# Mutating an antibody Fv against a bacterial pyridoxamine 5'-phosphate oxidase family protein

The target was a bacterial protein of the pyridoxamine 5'-phosphate oxidase family, possibly just one domain of it. Its site combined helical surfaces with a short strand and nearby loops.

Target sequence: MAQTNDHEMVSIYPFSDEEVDQLMDHSNECVLMWATRDGWPVGVTHAFVWRDGKVWLTFGSHRHRAEAIRRDPRVSVVVSSAGYPRRSSKGMPSGSITMKGRGEFFDDDHTKHWFYRASAVRDFPTRDP

Starting Fv: VH: EVKLHQSGAELVNPGASVKISCKAPGYTSTFSMTEWVKQRPGHGLEWIGEILPKNGFTNYNEKFKDKATFTADTSSNTAYMQLSSLTSDDSAVYYCAKSSLLYWGQGTTVTVSS VL: DIELTQSPSSMYASLGERVTITCKASQDIGKFLNWFQQKPGKSPKTLIYHSRLLEDGVPSRFSGSGSGQDYSLIISSLEFEDMGIYYCLQYYGLPLTFGGGTKLELK

Modelled complex:
């Protein structure tokens, strides 16, 4: 999994810490961005969990993004109120944030299990990791 | 709306075992844990443990690790909890739940005759 | 284990009254807390997940708030159908643990 610990917020309106927290709580989807080997910025939409001040994601270790992030762990994450909200969007602030950070990978069962528990409240129909 | 269906009530003798089933709809995710919960009057709700149906990983509350055993059959979307060496303290309503306890089964009453 | 202390353990309230039930965790649980309602003879029904997110089909008079160790369930205007026992649950860490419950009765 990748996580980010550094961020820079960009919005039309100034966000308070509470508004950032509400946006992160109500959103199911972010855009994860990384650099290719030759330096192109690329990104995908991705489900995430917000926990302990970090963005947590899961994807296959064989994916190009996993290799790229291991090579250069700098990533950006965007969360927007226009994205895919959780089943309830009550209280979601309008706008978006951009976070800069470094990806770090975890593969232990403890981390996987809490991630699955946290992500399961997201609603879902069937989903494969 | 997710609806979980549990097997029916059990009246059993001390020392016996019982196996409770919990069937989830086919559209529910095998990545979500199936949680098991015990409820007795005066003891509130107690988490027994969980199983991840996709791969069979389990986590047991230490209090119940010698009492309960979880299994799952992904082809039928059914999880099972076996309770062994039953005593009167095991008389309770047992629930299954999914998606971090967002969705609950109807409960299975187990009565251990004394 | 992470302990959840609910307050009050029971209460009486009038129709239309604003009701607040609290759940205090023994450590920071990062908003990984759900609220349930249970009526006699029935299974628990989820009202709020992740501290403040309203489950589908739950009336908007229910809301949740809190972070860190301190969480609240609020009923803005009590209805007759809101009688029952309310529980909090943390799913931040193992073992998962429940609060002791709050029995809500109408005057």
């Amino acid at each position: 999994m990748a996580q980010t610990n550094d961020h820079e917020m960009v919005s039309i309106y100034p966000f308070s810490d509470e508004e950032v927290d509400q946006l992160m709580d109500h959103s199911n989807e972010c855009v994860l961005m990384w650099a290719t080997r030759d330096g192109w910025p690329v990104g995908v939409t991705h489900a995430f969990v917000w926990r302990d001040g970090k963005v947590w994601l899961t994807f296959g270790s064989h994916r190009h993004r996993a290799e790229a992030i291991r090579r250069d762990p700098r990533v950006s994450v965007v969360v927007s109120s226009a994205g895919y909200p959780r089943r309830s969007s009550k209280g979601m602030p309008s706008g978006s944030i951009t976070m800069k950070g470094r990806g770090e990978f975890f593969d232990d069962d403890h981390t996987k299990h809490w991630f699955y528990r946290a992500s399961a409240v997201r609603d879902f129909p069937t989903r494969d990791p | 709306e997710v609806k979980l269906h549990q097997s029916g009530a059990e009246l059993v003798n001390p020392g016996a075992s019982v196996k409770i089933s919990c069937k989830a709809p086919g559209y529910t995710s095998t990545f979500s844990m199936t949680e098991w919960v015990k409820q007795r009057p005066g003891h509130g709700l107690e988490w027994i443990g969980e199983i991840l149906p996709k791969n069979g990983f389990t986590n047991y509350n230490e209090k119940f690790k010698d009492k309960a055993t979880f299994t799952a059959d992904t082809s039928s979307n059914t999880a099972y909890m076996q309770l062994s060496s039953l005593t009167s303290d095991d008389s309770a309503v047992y629930y299954c739940a999914k998606s971090s306890l967002l969705y609950w089964g109807q409960g299975t009453t187990v009565t251990v005759s004394s | 284990d992470i302990e959840l202390t609910q307050s009050p353990s029971s209460m009486y309230a009038s129709l239309g009254e604003r009701v607040t039930i609290t759940c205090k965790a023994s450590q920071d649980i990062g908003k990984f807390l759900n609220w349930f309602q249970q009526k006699p003879g029935k299974s628990p029904k989820t009202l709020i997940y992740h501290s403040r997110l309203l489950e589908d089909g739950v009336p908007s008079r229910f809301s949740g708030s809190g972070s860190g160790q301190d969480y609240s369930l609020i009923i803005s205007s009590l209805e007759f159908e809101d009688m029952g026992i309310y529980y909090c649950l943390q799913y931040y860490g193992l073992p998962l643990t429940f609060g002791g419950g709050t029995k809500l009765e109408l005057k």

Residues marked HC (heavy chain) or LC (light chain) belong to the binder, and unmarked ones to the target. Numbering is sequential along each chain. All structures and binding effects here are model predictions, not experimental findings. Each trial mutated the running best, and its mutations were carried forward only if they improved on it.

## Trial 1: HC S100L/LC Y49I

All told, the HC S100L/LC Y49I variant was predicted to bind far more weakly than the starting Fv. HC S100 in CDR-H3 had hydrogen-bonded to the R117 backbone, and framework residue LC Y49 had rested on V121. Leucine lacks serine's hydroxyl, but the variant could not be placed reliably on the target, so the cause remained uncertain.

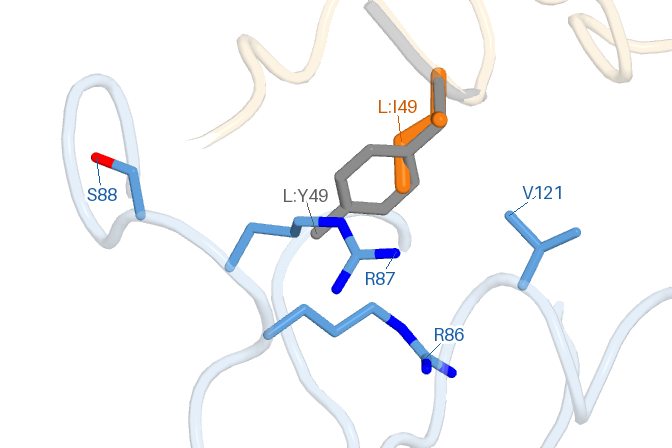
LC Y49I near R86, R87, S88 and V121, with the old side chain gray, the new one orange and target residues blue. Only one of the repeated predictions is pictured each time, with dashes for its possible hydrogen bonds; the text counts only contacts that most of the models share.

## Trial 2: HC K54F/LC G93D

The HC K54F/LC G93D form gripped the target more tightly in the model and became the running best. HC position 54 in CDR-H2 made no lasting contact before or after, while LC D93 in CDR-L3 newly brushed H110. Elsewhere, HC S99 reached F124 and LC E55 paired with R127, though LC Y91 left V121. The benefit may have been indirect.

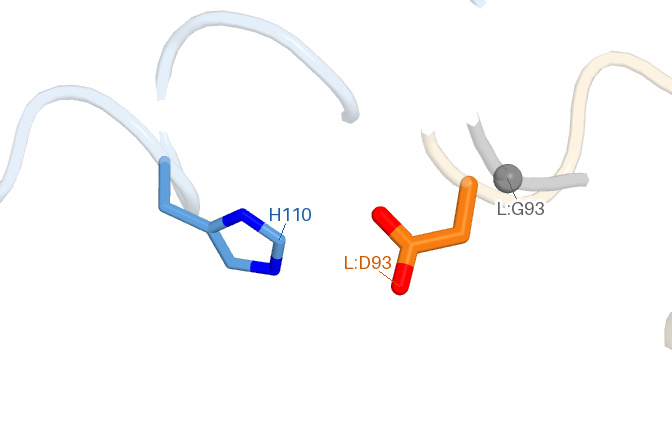
LC G93D beside H110.

## Trial 3: HC F57Y/LC Y91H

Were the binder to take on HC F57Y/LC Y91H, the predicted result would be a loss of binding. HC Y57 in CDR-H2 kept phenylalanine's contact with H113 but lost D109. In CDR-L3, LC Y91 had lain against R117 and A118, whereas the smaller, more polar histidine only grazed R117. Thinner packing plausibly explained the decline.

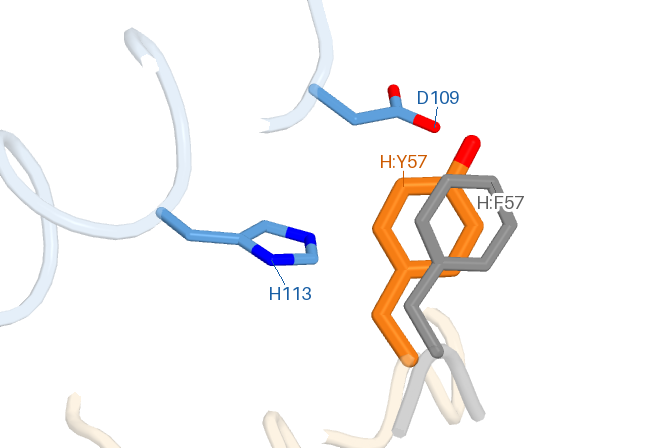
HC F57Y with D109 and H113.

## Trial 4: LC R52S/L54Y/Y91S

Overall, the LC R52S/L54Y/Y91S variant bound more weakly in the prediction, and its pose shifted. In CDR-L2, LC R52 had formed salt bridges with E18 and D25, but the short, neutral serine merely brushed H26. LC Y54 stayed peripheral near R87, and LC S91 gave up the packing on R117 and A118. Either serine could have been costly.

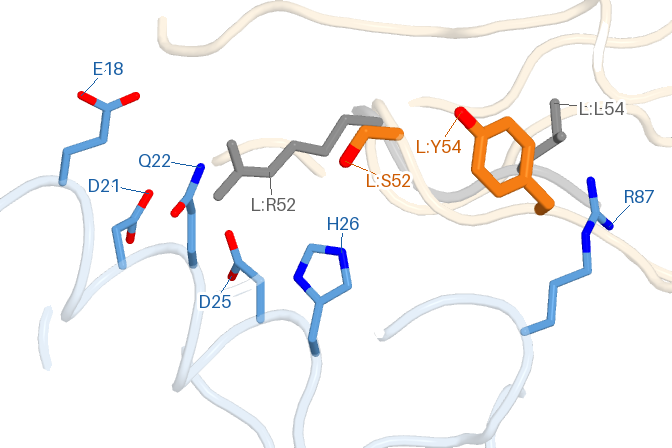
LC R52S/L54Y with E18, D21, Q22, D25, H26 and R87.

## Trial 5: HC S29F/F57L

The HC S29F/F57L form was expected to grip the target less tightly. Position 29 in CDR-H1 had no stable contact with either side chain, and HC L57 retained H113 but not D109. Contacts with Y116, F124 and V49 also disappeared elsewhere, suggesting a disturbance beyond the mutated positions.

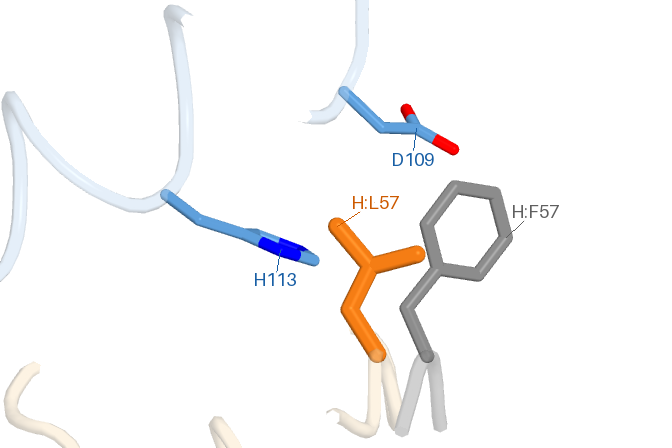
HC F57L with D109 and H113.

## Trial 6: HC S99I/LC Y91W

With HC S99I/LC Y91W, the predicted result was an improvement in binding, and the pair joined the running best. HC I99 in CDR-H3 added V121 to serine's contacts with A120 and F124. LC W91 likewise added V121 while keeping R117 and A118. Both larger side chains probably covered this mostly nonpolar helix face better, although HC S100 lost its hydrogen bond.

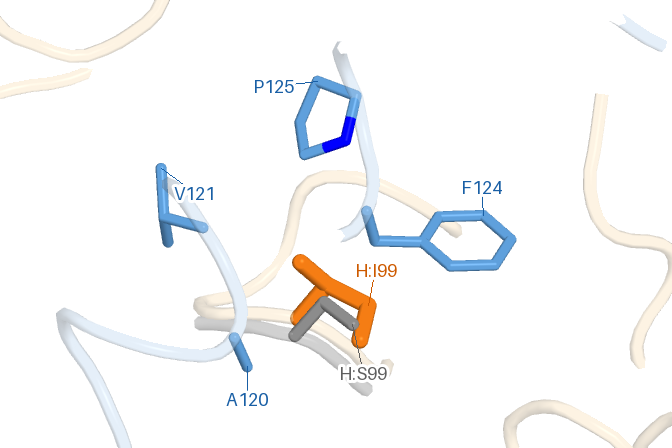
HC S99I with A120, V121, F124 and P125.

## Trial 7: HC E50D/LC F32L

All told, the HC E50D/LC F32L variant was predicted to bind about as well as the running best, and was not kept. HC D50 in CDR-H2 preserved the salt bridge to R117 and added a hydrogen bond to H113. In CDR-L1, LC L32 only skimmed R51, where phenylalanine had packed. Gain and loss may have cancelled.

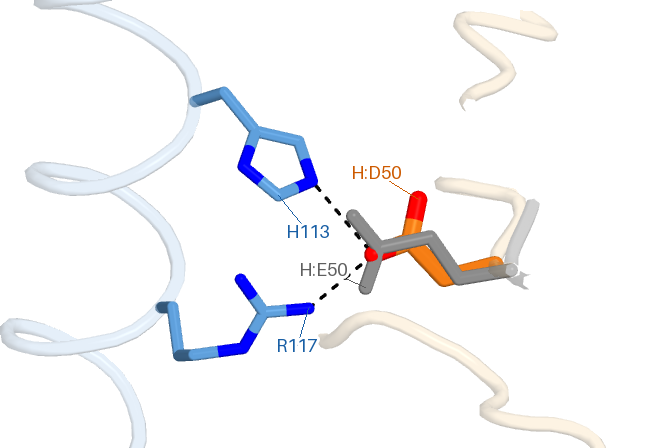
HC E50D with H113 and R117.

## Trial 8: HC F54L/LC W91Y

The HC F54L/LC W91Y form gripped the target far less tightly in the model. HC position 54 again made no lasting contact. Tyrosine at LC 91 held R117 but lost A118 and V121, and LC D93 lost a hydrogen bond to H110. This suggested that tryptophan's broad ring mattered, though an indirect effect of HC F54L remained possible.

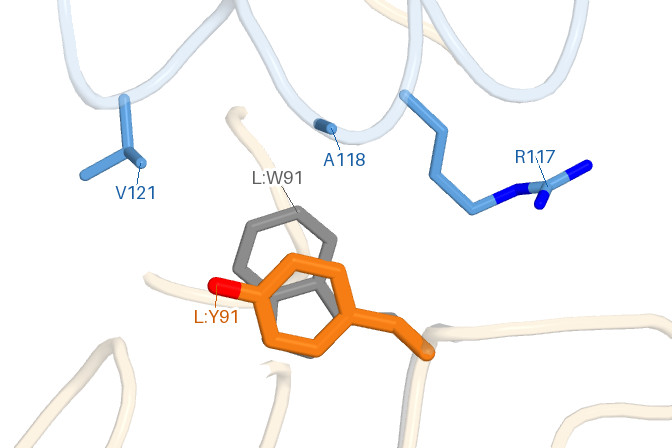
LC W91Y with R117, A118 and V121.

## Trial 9: HC E35Q/F57S/LC F32Y

Were the binder to take on HC E35Q/F57S/LC F32Y, binding was predicted to improve, so all three entered the running best. LC Y32 kept the packing on R51, reached A118 and hydrogen-bonded to the W50 backbone, as its added hydroxyl allowed. HC Q35 in CDR-H1 grazed R117 just as glutamate had, and HC S57 largely withdrew from H113. HC S100 regained its bond to R117. The tyrosine was a plausible contributor, but was never tested alone.

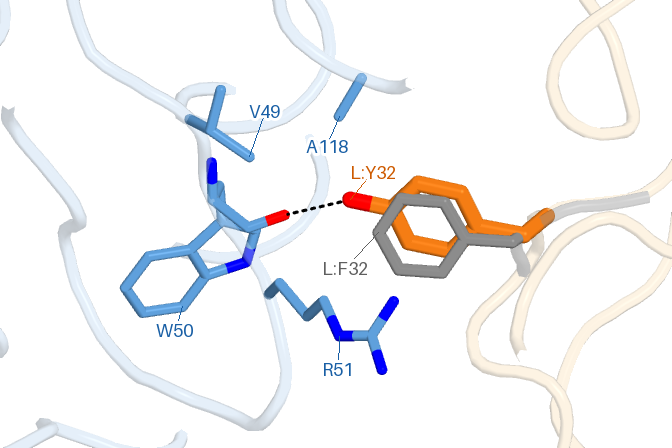
LC F32Y with V49, W50, R51 and A118.

## Trial 10: HC M33P/Y103R

On balance, the HC M33P/Y103R variant was computed to bind more weakly. In CDR-H1, HC P33 traded methionine's contact with H113 for Y116 and R117. HC R103 in CDR-H3 still lay against F124, as tyrosine had, but HC V2 left F124 and LC L94 left R117. Proline's rigid backbone may have unsettled the neighboring loops.

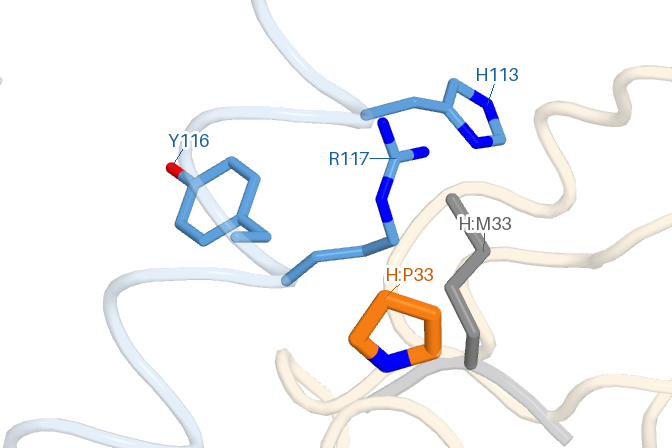
HC M33P with H113, Y116 and R117.

## Trial 11: LC H50Q/R52H

The LC H50Q/R52H form was predicted to grip about as tightly, leaving the running best unchanged. In CDR-L2, LC position 50 swapped a glancing contact with D25 for one with V121. LC H52 lost arginine's salt bridge to D25 and its contact with Q22, but hydrogen-bonded to H26, which perhaps compensated.

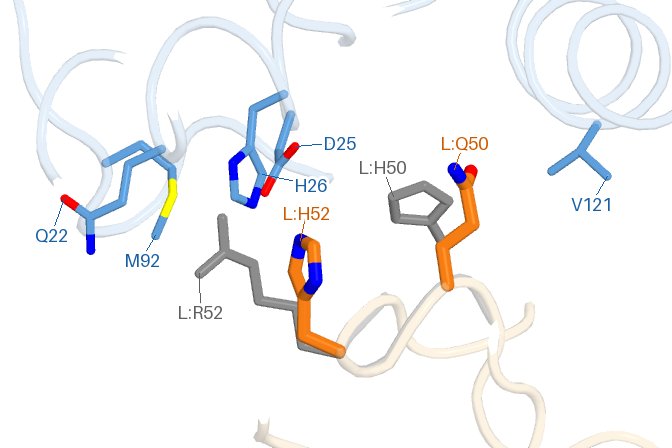
LC R52H/H50Q with Q22, D25, H26, M92 and V121.

## Trial 12: HC I99S/LC P95A

For HC I99S/LC P95A, the predicted result was a large loss of binding, with a shifted pose. HC S99 kept F124 but released A120 and V121. LC position 95 had no stable contact either way, though removing proline could have loosened CDR-L3. The decline fitted a need for nonpolar bulk at HC 99.

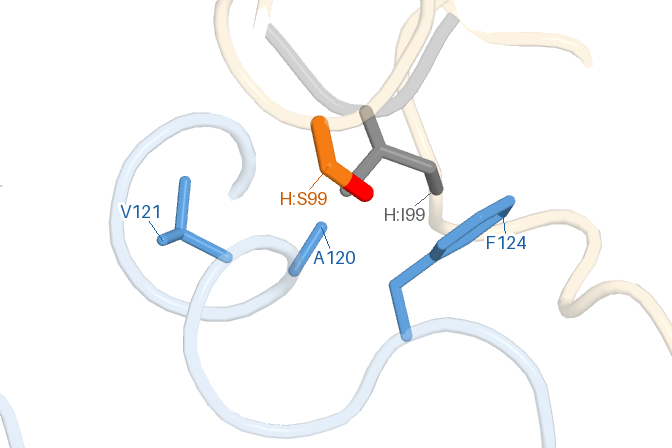
HC I99S with A120, V121 and F124.

## Trial 13: HC M33P/LC E55M

All told, the HC M33P/LC E55M variant bound more weakly in the model. HC P33 again moved from H113 to Y116 and R117, and LC L94 again left R117. LC M55 in CDR-L2 reached T126, where glutamate had no lasting partner, but LC R52 lost its salt bridge to D25. A repeated decline with a different companion cast suspicion on the proline.

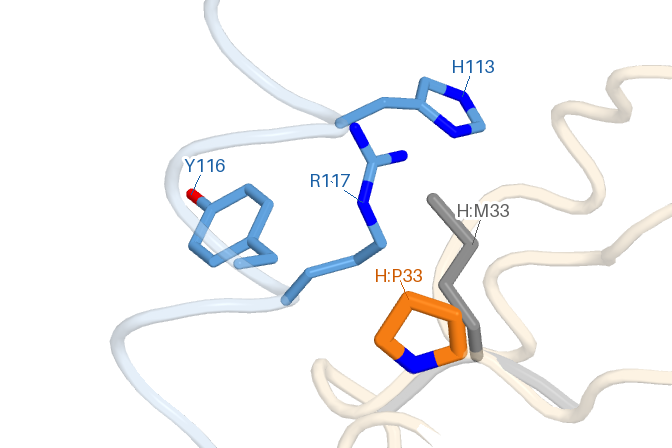
HC M33P with H113, Y116 and R117.

## Trial 14: HC Y103R/LC Y32R/E55M

The HC Y103R/LC Y32R/E55M form was expected to grip about as tightly despite a shifted pose, and was set aside. LC R32 kept the bond to the W50 backbone but replaced tyrosine's packing with a positive charge close to R51. HC R103 loosened its hold on F124, while LC M55, HC L102 and LC Y49 closed in on that ring, possibly offsetting the repulsion.

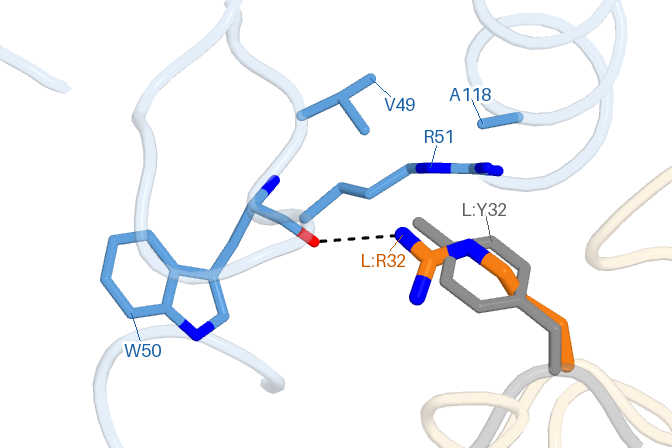
LC Y32R with V49, W50, R51 and A118.

## Trial 15: HC L52N/Y103K

Were the binder to take on HC L52N/Y103K, the model pointed to a loss of binding. In CDR-H2, HC N52 only brushed Y116, which leucine had packed against, and HC K103 lost tyrosine's contact with F124. Both mutations stripped nonpolar cover from aromatic rings, which a new salt bridge between LC D56 and R87 apparently could not offset.

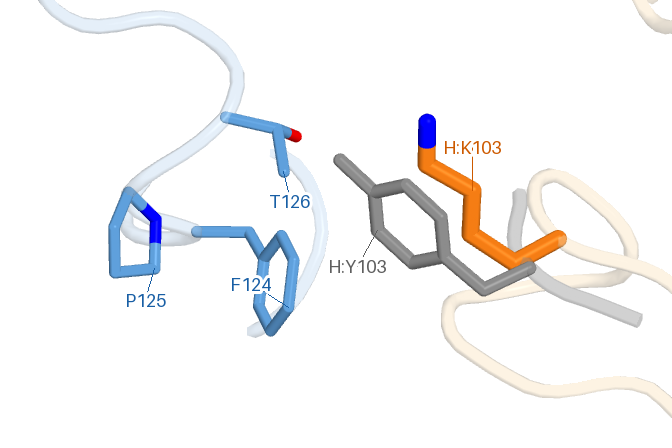
HC Y103K with F124, P125 and T126.

## Trial 16: HC M33P/LC R52S

Overall, the HC M33P/LC R52S variant was predicted to bind far more weakly. HC P33 repeated its move to Y116 and R117, and LC S52 lost arginine's contacts with Q22, D25 and H26. Unlike histidine, serine offered no replacement bond, which may have deepened the decline seen with the other proline variants.

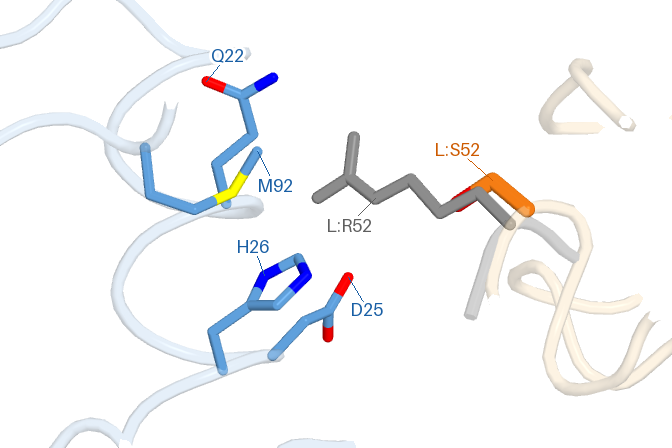
LC R52S with Q22, D25, H26 and M92.

## Trial 17: HC S100T/LC L54Y

The HC S100T/LC L54Y form gripped about as tightly in the model and was not kept. HC T100 retained a hydroxyl and the bond to the R117 backbone, adding some packing on that residue. LC Y54 just reached R87, where leucine had no stable contact. Both changes appeared to be tolerated.

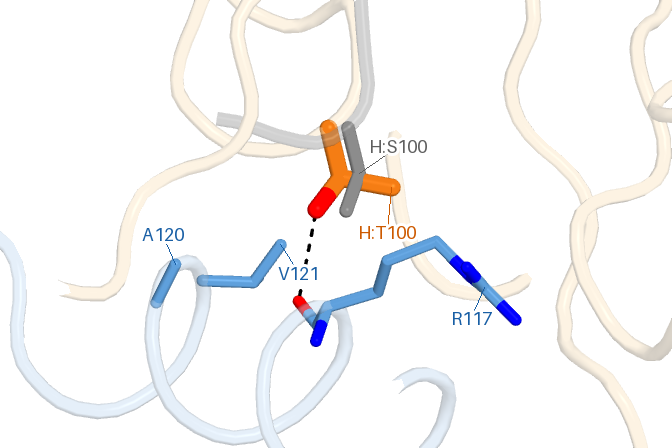
HC S100T with R117, A120 and V121.

## The final design

The overall best came from trial 9 and carried HC E35Q/K54F/F57S/S99I and LC F32Y/Y91W/G93D. It was predicted to bind far better than the starting Fv, with moderate confidence in the modelled interface.

Final Fv: VH: EVKLHQSGAELVNPGASVKISCKAPGYTSTFSMTQWVKQRPGHGLEWIGEILPFNGSTNYNEKFKDKATFTADTSSNTAYMQLSSLTSDDSAVYYCAKISLLYWGQGTTVTVSS VL: DIELTQSPSSMYASLGERVTITCKASQDIGKYLNWFQQKPGKSPKTLIYHSRLLEDGVPSRFSGSGSGQDYSLIISSLEFEDMGIYYCLQWYDLPLTFGGGTKLELK

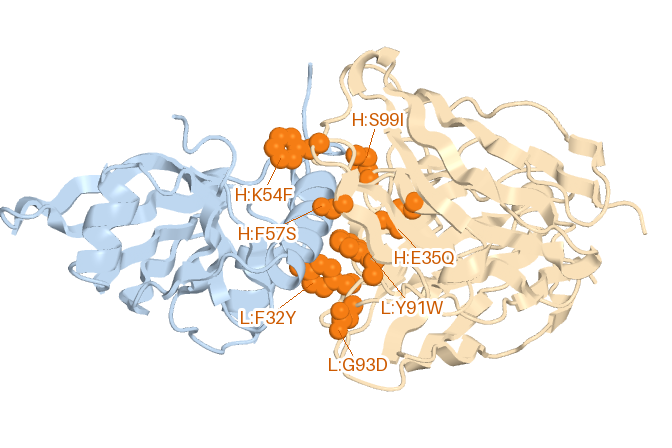
The final complex, with the target pale blue, the binder pale orange and side chains that differ from the start as orange spheres.

## What this target wants from a binder

The predictions favored bulky nonpolar cover of the helix from Y116 to F124: isoleucine at HC 99 and tryptophan at LC 91 meeting over V121, with leucine at HC 52 on Y116 and tyrosine at HC 103 on F124.

Around this core, they favored an acid at HC 50 for the R117 side chain and a small hydroxyl residue at HC 100 for its backbone. LC Y32 and LC Y92 held the edge from W50 to D52, LC D93 met H110, and arginine or histidine at LC 52 engaged D25 or H26.

They disfavored proline at HC 33, serine at LC 52 and smaller side chains at HC 99 or LC 91. Because mutations were always tested in combination, these individual preferences remained inferences.